Student: The target is a STAS domain-containing protein from the Bacteroidota/Chlorobiota group: MMVSHQNAKAASIQLGTNVLGGADAVEFSTLVRELGDKGVTTLVIDMSNVQIMNSSGLGMLVASLSTMRKFGGTVKFAAVPEKVQTLLTMTHLNSVFQMYPTTQEALDSQ

The starting nanobody, numbered sequentially along its chain, is: QVQLQESGGGLVQAGGSLRLSCAASGSLSSIGAMGWYRQAPGKQREFVAISWGGVILYAGSVKGRFTISRDNAKNTVYLQMNSLEPEDTAVYYCNVIDDDDVYWGQGTQVTVSA

Structure prediction before any mutation:
Amino acid sequence: MMVSHQNAKAASIQLGTNVLGGADAVEFSTLVRELGDKGVTTLVIDMSNVQIMNSSGLGMLVASLSTMRKFGGTVKFAAVPEKVQTLLTMTHLNSVFQMYPTTQEALDSQ
Amino acid sequence: QVQLQESGGGLVQAGGSLRLSCAASGSLSSIGAMGWYRQAPGKQREFVAISWGGVILYAGSVKGRFTISRDNAKNTVYLQMNSLEPEDTAVYYCNVIDDDDVYWGQGTQVTVSA
């Protein structure tokens, strides 16, 4: 996972190729909490490198919204693969997360 | 296959409380998420609450009034609904994600009178 800061309040996390939960979920949740502690209120999850995701992986992304809301912020998704978009639609979570074609578009939105 | 049985719906006056239950049974493998959705007359089904691997998320309209919990030993999810308002009137659906498969219950009616 790779973190990029646009400014003091906005950051992005680029996910790796396999998003399956487990140890990756612990590392991800720690990182999200650290960003919130530093004052980040807009977090963009960049999925452009994702090749494999399961429901446990999606669950950790759902958890990031809960964490960011505790810091008064929000989470946006960028470059969401079709399989992930389908799962979000089947669970009606597509109305909960704002999705953008690119990380820069997500960061540029309000 | 997988069967979902909701219960606990009914008629209640505004300001009242109800507790919904949903038990999952059948050919379960690895339940990741259990949640609640609702559909008011003439509207689309909307998210209410979900418990996903111990993480809880609520829709903004119910946060602070509704509480989701689950009993993993019984594969059962609950929704405690307090401070009910007429706009909470809907059919409430249980949802389960088992592995990558999504299952829905048949729904239970909740009616909140003024």

Tutor: Every structure and outcome here comes from computation, not from measurement.

Student: Binder Ile97, in CDR3, rests against target Thr91. Would you keep the p.Ile97Phe variant or drop it?

Tutor: Drop it; predicted binding suffers. The variant has no reliable placement on the target, so its contacts are unknown. A rigid aromatic ring may fit poorly beside that threonine.

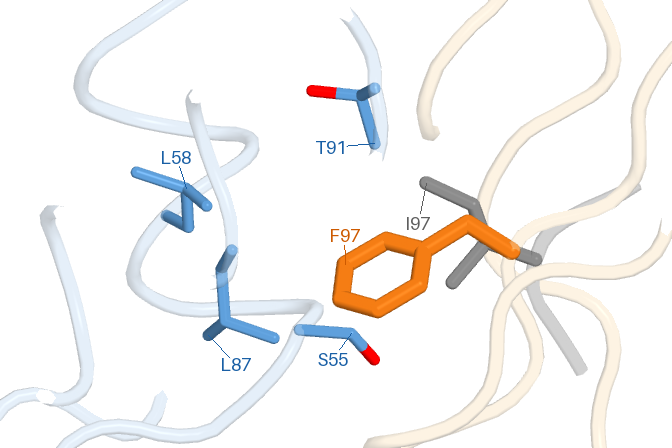
The p.Ile97Phe swap, with the old side chain gray, the new one orange, and target Ser55, Leu58, Leu87 and Thr91 blue. Only one of the repeated predictions is pictured each time, with dashes for its possible hydrogen bonds; the description keeps to bonds found in a majority of the models.

Student: In CDR2, Ile56 grazes target Ser66, and Leu57 lies against target Leu65 and Arg69. What happens to binding if they change along with Ile97, in p.Ile56Tyr + p.Leu57Ile + p.Ile97Lys?

Tutor: Predicted binding decreases, and the pose is uncertain. Burying a lysine's charge could be costly, but the three swaps can't be separated.

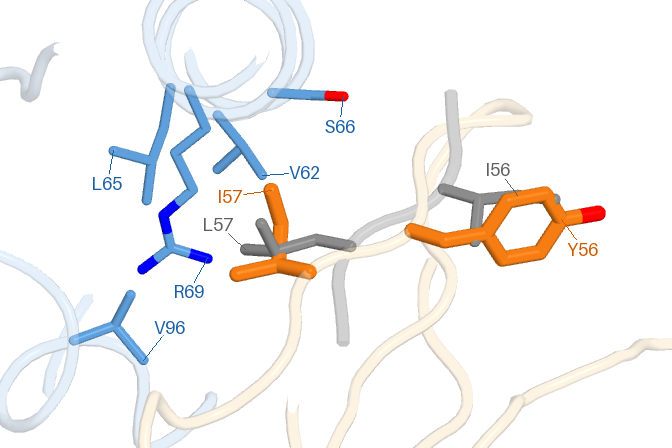
The p.Leu57Ile and p.Ile56Tyr swaps, with target Leu65, Ser66 and Arg69.

Student: Binder Asp100 hydrogen-bonds to the backbone of target Ser55. True or false: relative to the parent sequence, p.Leu57Lys + p.Ile97Ala + p.Asp100Glu would favor binding.

Tutor: False; it is expected to disfavor binding. No dependable complex emerges. Trading two hydrophobic side chains for a charged one and a tiny one may weaken packing. The starting design remains the parent sequence.

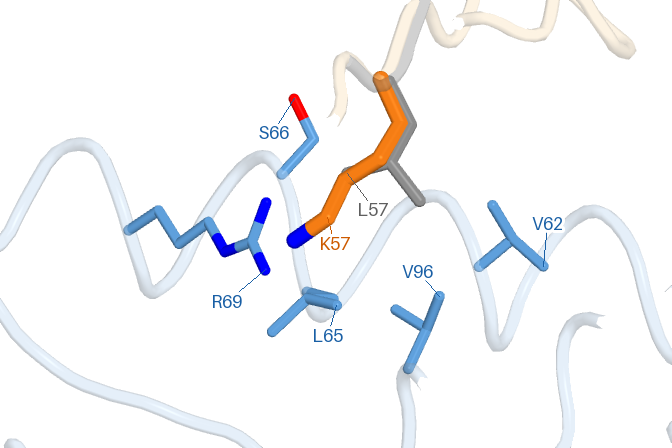
The p.Leu57Lys swap laid onto the earlier pose, with target Leu65 and Arg69.

Student: Asp99 in CDR3 hydrogen-bonds to target Ser55 through its own backbone. Would the binder bind better or worse after p.Asp99Gly?

Tutor: Better, by prediction, so this becomes the parent sequence. Gly99 keeps the bond, which needs no side chain. The contacts don't explain the gain, though glycine may let the loop bend more comfortably.

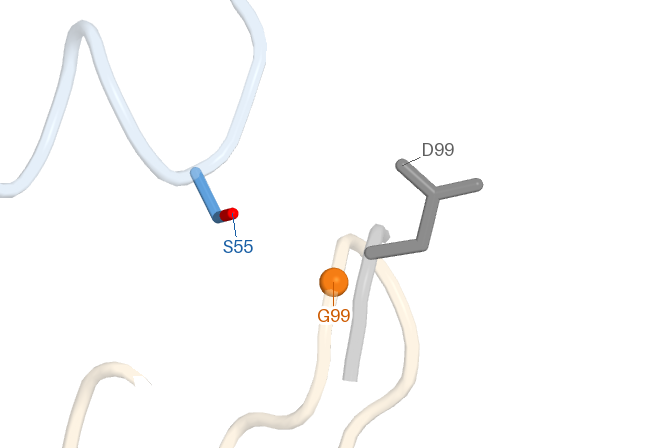
The p.Asp99Gly swap, with target Ser55.

Student: In CDR2, Trp52 covers target Ser55, Leu58, Gly59 and Val62, while Gly54 has no steady partner. In CDR3, Ile97 meets target Thr91 and Asp100 bonds to target Ser55. Does p.Trp52Tyr + p.Gly54Glu + p.Ile97Leu + p.Asp100Gln help or hurt?

Tutor: It helps predicted binding greatly, and all four swaps carry forward. Tyr52 hydrogen-bonds to the backbone of target Ser55 and Gly59 and packs against target Leu58, Gly59, Val62 and Leu93. Glu54 brushes target Ser66, and Leu97 contacts target Ser55 and Thr91. Gln100 lies on target Asn54, its backbone bonding to target Lys83.

The pose also shifts. In CDR1, Ser30 gains bonds to target Ser55, and Ala33 meets target Thr91. In the framework, Tyr37 loses target Thr91 and His92, and Phe47 loses target Val96. Tyrosine plausibly suits this helical surface by offering both a ring and a hydroxyl, but no single swap can take the credit.

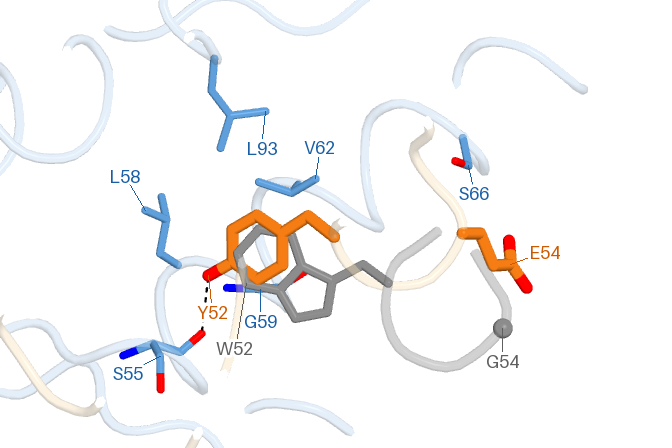
The p.Trp52Tyr and p.Gly54Glu swaps, with target Ser55, Gly59, Val62 and Ser66.

Student: Binder Ser30 hydrogen-bonds to target Ser55 and Ser56. Does p.Ser30Glu give better affinity than the parent sequence has?

Tutor: No, about equal predicted affinity, so serine stays. Glu30 bonds to target Asn54 and Ser56 and keeps its backbone bond to target Ser55. Target Lys83 loses its bond to binder Gln100 and its salt bridge with binder Asp101. The polar gains and losses may cancel.

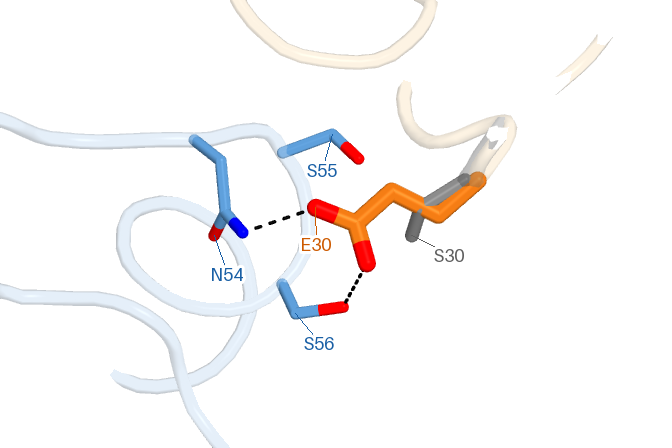
The p.Ser30Glu swap, with target Asn54, Ser55 and Ser56.

Student: Val102 in CDR3 sits against target Met90. Would you keep the p.Val102Leu variant or drop it?

Tutor: Drop it; modelled binding suffers badly. Leu102 still touches the methionine, while both links to target Lys83 disappear. Those also vanish with p.Ser30Glu at no clear cost, so the contacts don't explain such a large drop.

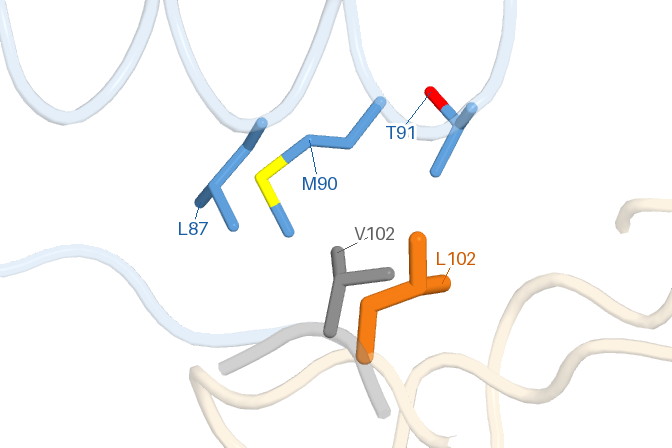
The p.Val102Leu swap, with target Leu87, Met90 and Thr91.

Student: Binder Gly32 skims target Ser55, binder Tyr52 and Gly99 bond to that serine's backbone, and binder Ile50 touches target Thr91. What happens to binding with p.Gly32Ala + p.Ile50Leu + p.Tyr52Phe + p.Gly99Arg?

Tutor: Computed binding decreases sharply, leaving no trustworthy pose. Phenylalanine lacks tyrosine's hydroxyl, and side chains replacing the glycines could crowd target Ser55. Either might contribute.

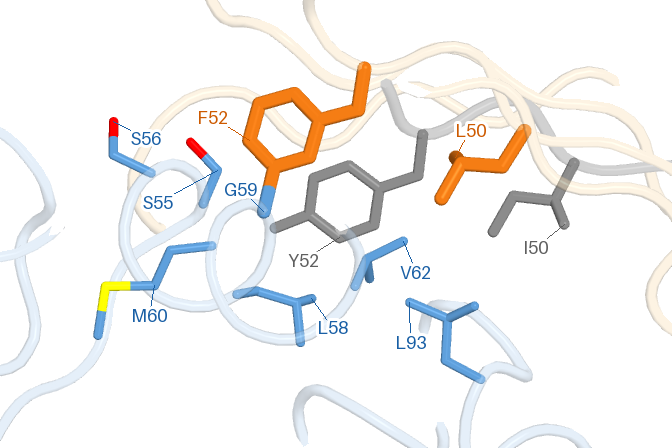
The p.Tyr52Phe and p.Ile50Leu swaps, with target Ser55, Gly59, Val62 and Leu93.

Student: True or false: p.Val102Asn, replacing the valine on target Met90, would favor binding.

Tutor: False; it is predicted to disfavor binding strongly. The binder can't be placed with confidence. A polar amide is probably a poor partner for methionine's greasy side chain.

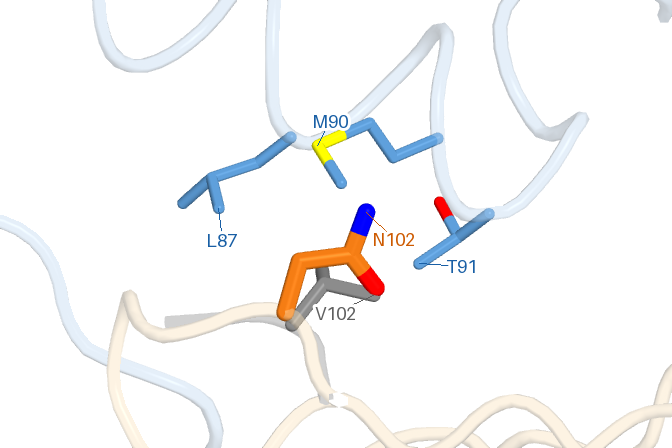
The p.Val102Asn swap laid onto the earlier pose, with target Leu87, Met90 and Thr91.

Student: Binder Tyr52 both packs against the target helix and bonds to its backbone. Would binding be better or worse after p.Tyr52Gln?

Tutor: Far worse, according to the prediction, with no convincing pose. Glutamine can form hydrogen bonds, but it likely can't replace the ring's broad contact with target Leu58, Gly59, Val62 and Leu93.

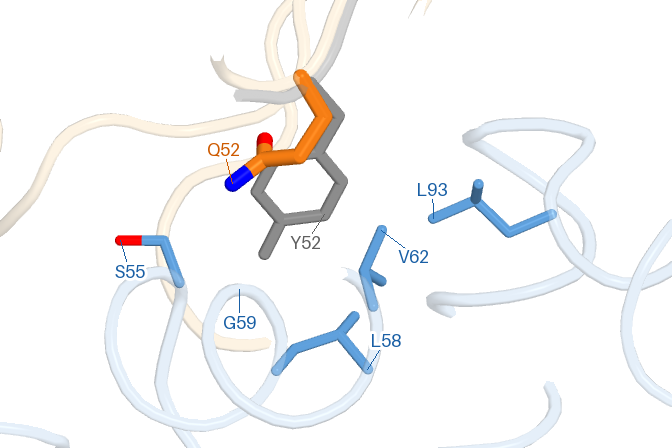
The p.Tyr52Gln swap laid onto the earlier pose, with target Leu58, Gly59 and Val62.

Student: Does p.Tyr52Trp, returning tryptophan to that same patch, help or hurt?

Tutor: It hurts predicted binding severely. Trp52 packs against the same four residues but makes neither bond to the target backbone, and the links to target Lys83 go too. This suggests that ring packing alone is insufficient in this pose and that the hydroxyl matters.

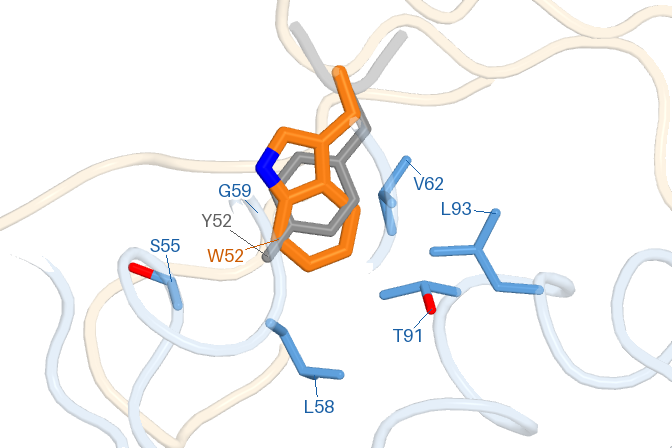
The p.Tyr52Trp swap, with target Ser55, Leu58, Gly59, Val62 and Leu93.

Student: Does p.Val102Phe, at the contact with target Met90, give better affinity than the parent sequence has?

Tutor: No, poorer predicted affinity. Phe102 reaches target Leu87, Met90 and Thr91, and binder Glu54 gains a bond to target Ser66. However, binder Asn95 loses its bond to the backbone of target Met90, and the target Lys83 links break. The ring may win its extra contact by displacing its neighbors.

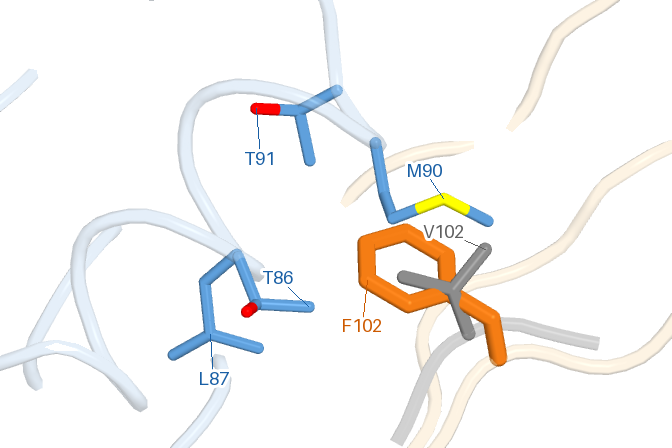
The p.Val102Phe swap, with target Thr86, Leu87, Met90 and Thr91.

Student: Binder Gly32 and Gly99 adjoin target Ser55, and binder Ile50 meets target Thr91. Would you keep or drop p.Gly32Ile + p.Ile50Phe + p.Gly99Ile?

Tutor: Drop it; expected binding suffers heavily, and no pose is credible. All three swaps add bulk, so crowding is plausible, though it can't be pinned on one position.

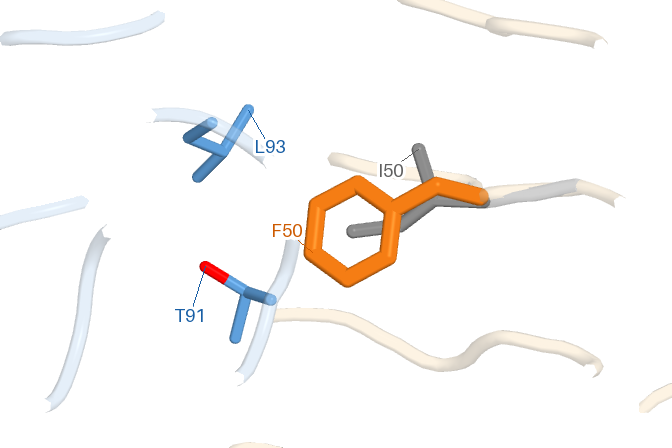
The p.Ile50Phe swap laid onto the earlier pose, with target Thr91 and Leu93.

Student: What happens to binding with p.Tyr52Arg, replacing the tyrosine bonded to target Ser55 and Gly59?

Tutor: Predicted binding decreases steeply, without a settled pose. Arginine can donate hydrogen bonds, but its flexible, charged side chain probably suits this largely nonpolar patch poorly.

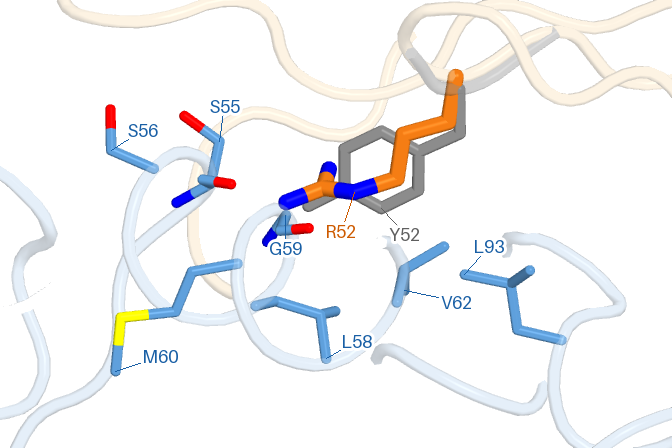
The p.Tyr52Arg swap laid onto the earlier pose, with target Leu58, Gly59, Val62 and Leu93.

Student: Binder Ala33, Leu57 and Val102 touch target Thr91, Val96 and Met90, respectively. True or false: p.Ala33Gly + p.Leu57Phe + p.Val102Leu would favor binding.

Tutor: True, as modelled, and this becomes the parent sequence. Gly33 has no steady contact, Phe57 spreads over target His92, Ser95 and Val96, and Leu102 stays on target Met90. Binder Tyr52 adds target Thr91, binder Leu97 adds target Leu87, and binder Gly99 gains another bond to target Ser55. Bonds to the target backbone are lost from binder Tyr52 at Gly59 and from binder Tyr37 and Asn95 at Met90.

Broader packing may outweigh those losses, though no swap is isolated as the cause. Since p.Val102Leu alone is strongly unfavorable, its effect seems to depend on the accompanying swaps.

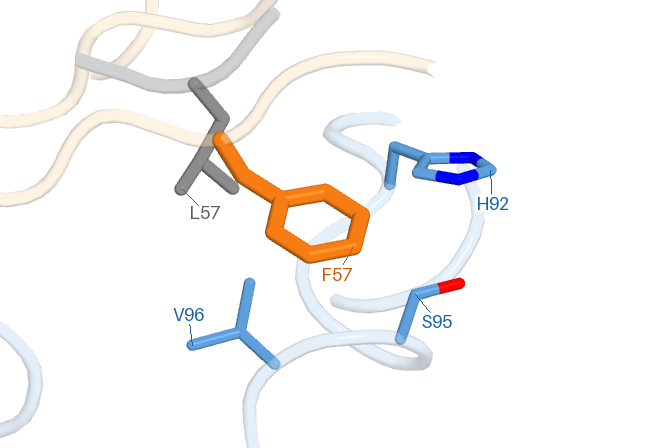
The p.Leu57Phe swap, with target His92, Ser95 and Val96.

Student: Binder Ser30 now bonds to target Ser56 and, through its backbone, to target Ser55. Would this parent sequence bind better or worse after p.Ser30Glu?

Tutor: Neither; predicted binding is similar, and serine stays. Glu30 keeps the backbone bond and trades target Ser56 for Asn54, apparently an even exchange.

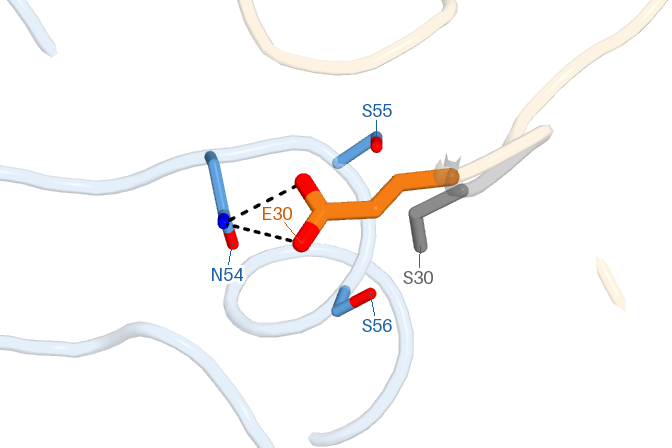
The p.Ser30Glu swap, with target Asn54, Ser55 and Ser56.

Student: Binder Val55 touches target Val62, and binder Phe57 covers target His92, Ser95 and Val96. Binder Gln100 rests on target Asn54 and bonds to the backbone of target Met53. Does p.Val55Leu + p.Phe57Ile + p.Gln100Asn help or hurt?

Tutor: It hurts computed binding. Leu55 keeps target Val62, but Ile57 retains only target Val96, and Asn100 keeps target Asn54 without the Met53 bond. The lost ring, the shorter amide, or both could be responsible.

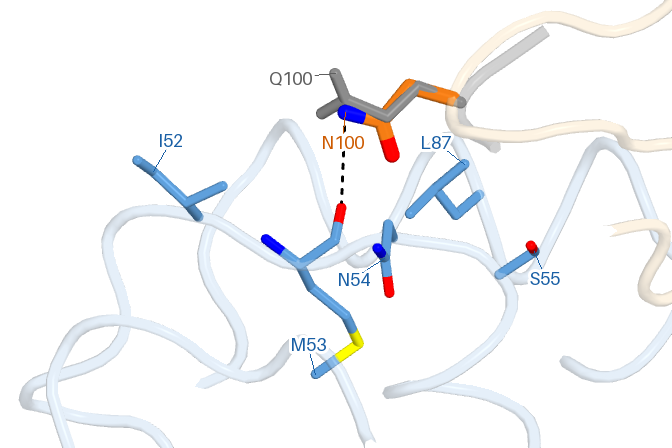
The p.Gln100Asn swap, with target Met53, Asn54 and Ser55.

Student: Does p.Val55Leu alone, at the contact with target Val62, give better affinity than the parent sequence has?

Tutor: Yes, better predicted affinity, and it carries forward. Leu55 touches both target Val62 and Val96, so its extra length probably bridges the two helices. That points to the other two swaps as the previous variant's problem.

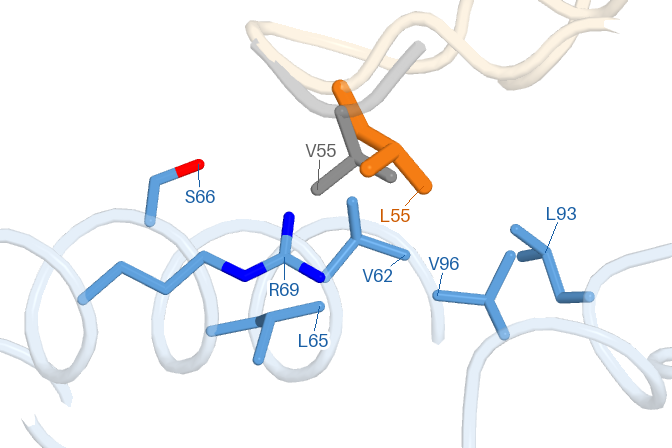
The p.Val55Leu swap, with target Val62, Leu65 and Val96.

Student: Binder Ile50 only grazes target Thr91, binder Tyr52 occupies the patch around target Leu58, and binder Leu55 spans the two target valines. Would you keep or drop p.Ile50Met + p.Tyr52Pro + p.Leu55Ser?

Tutor: Drop it; predicted binding suffers greatly, and the pose is unresolved. Losing the ring and the leucine likely removes much of the CDR2 packing, and proline could also distort the loop.

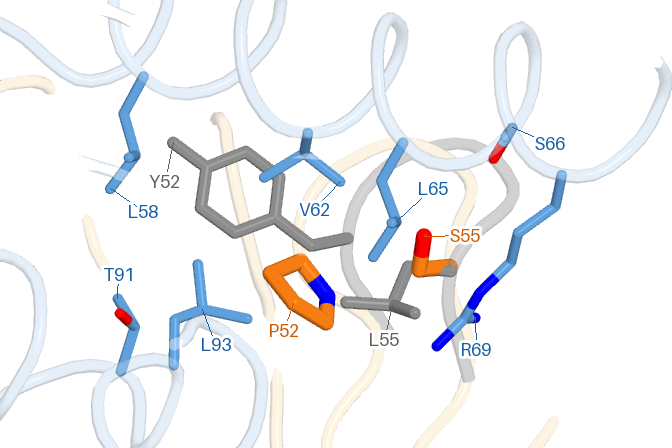
The p.Tyr52Pro and p.Leu55Ser swaps laid onto the earlier pose, with target Leu58, Val62 and Leu93.

Student: Which design is best overall?

Tutor: The parent sequence that gains p.Val55Leu alone, which has a confidently modelled interface and far better predicted binding than the start. Altogether it carries p.Ala33Gly + p.Trp52Tyr + p.Gly54Glu + p.Val55Leu + p.Leu57Phe + p.Ile97Leu + p.Asp99Gly + p.Asp100Gln + p.Val102Leu.

Its sequence is: QVQLQESGGGLVQAGGSLRLSCAASGSLSSIGGMGWYRQAPGKQREFVAISYGELIFYAGSVKGRFTISRDNAKNTVYLQMNSLEPEDTAVYYCNVLDGQDLYWGQGTQVTVSA

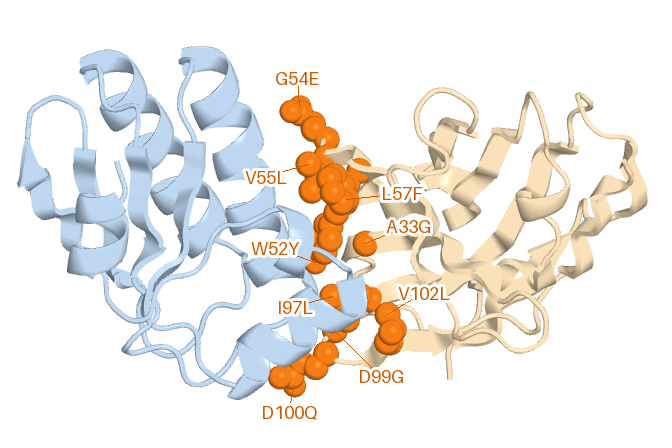
The whole final complex, with the target pale blue, the binder pale orange, and side chains that differ from the start as orange spheres.

Student: What does this target want from a binder?

Tutor: The predictions favor hydrophobic packing on its helices, edged by hydrogen bonds. At the center is binder Tyr52, with its ring against target Leu58, Gly59, Val62, Thr91 and Leu93 and a bond to the backbone of target Ser55. Around it, they favor leucine at binder position 55 to span target Val62 and Val96, and phenylalanine at 57 to reach target His92, which binder Phe47 also touches. Aliphatic side chains at binder positions 97 and 102 cover target Leu87, Thr91 and Met90.

Along the polar edge, target Met53 through Ser56, the favored design has glycine at binder position 99 and glutamine at 100, while position 30 accepts serine or glutamate.

The predictions disfavor every replacement tried for Tyr52, phenylalanine at 97 or 102, and asparagine at 102. Variants that enlarge binder Gly32 and Gly99 also fare badly, though those swaps are seen only in combination. Even a conservative swap needs judging in context: leucine at 102 belongs to the best design, yet alone it sharply lowers predicted binding.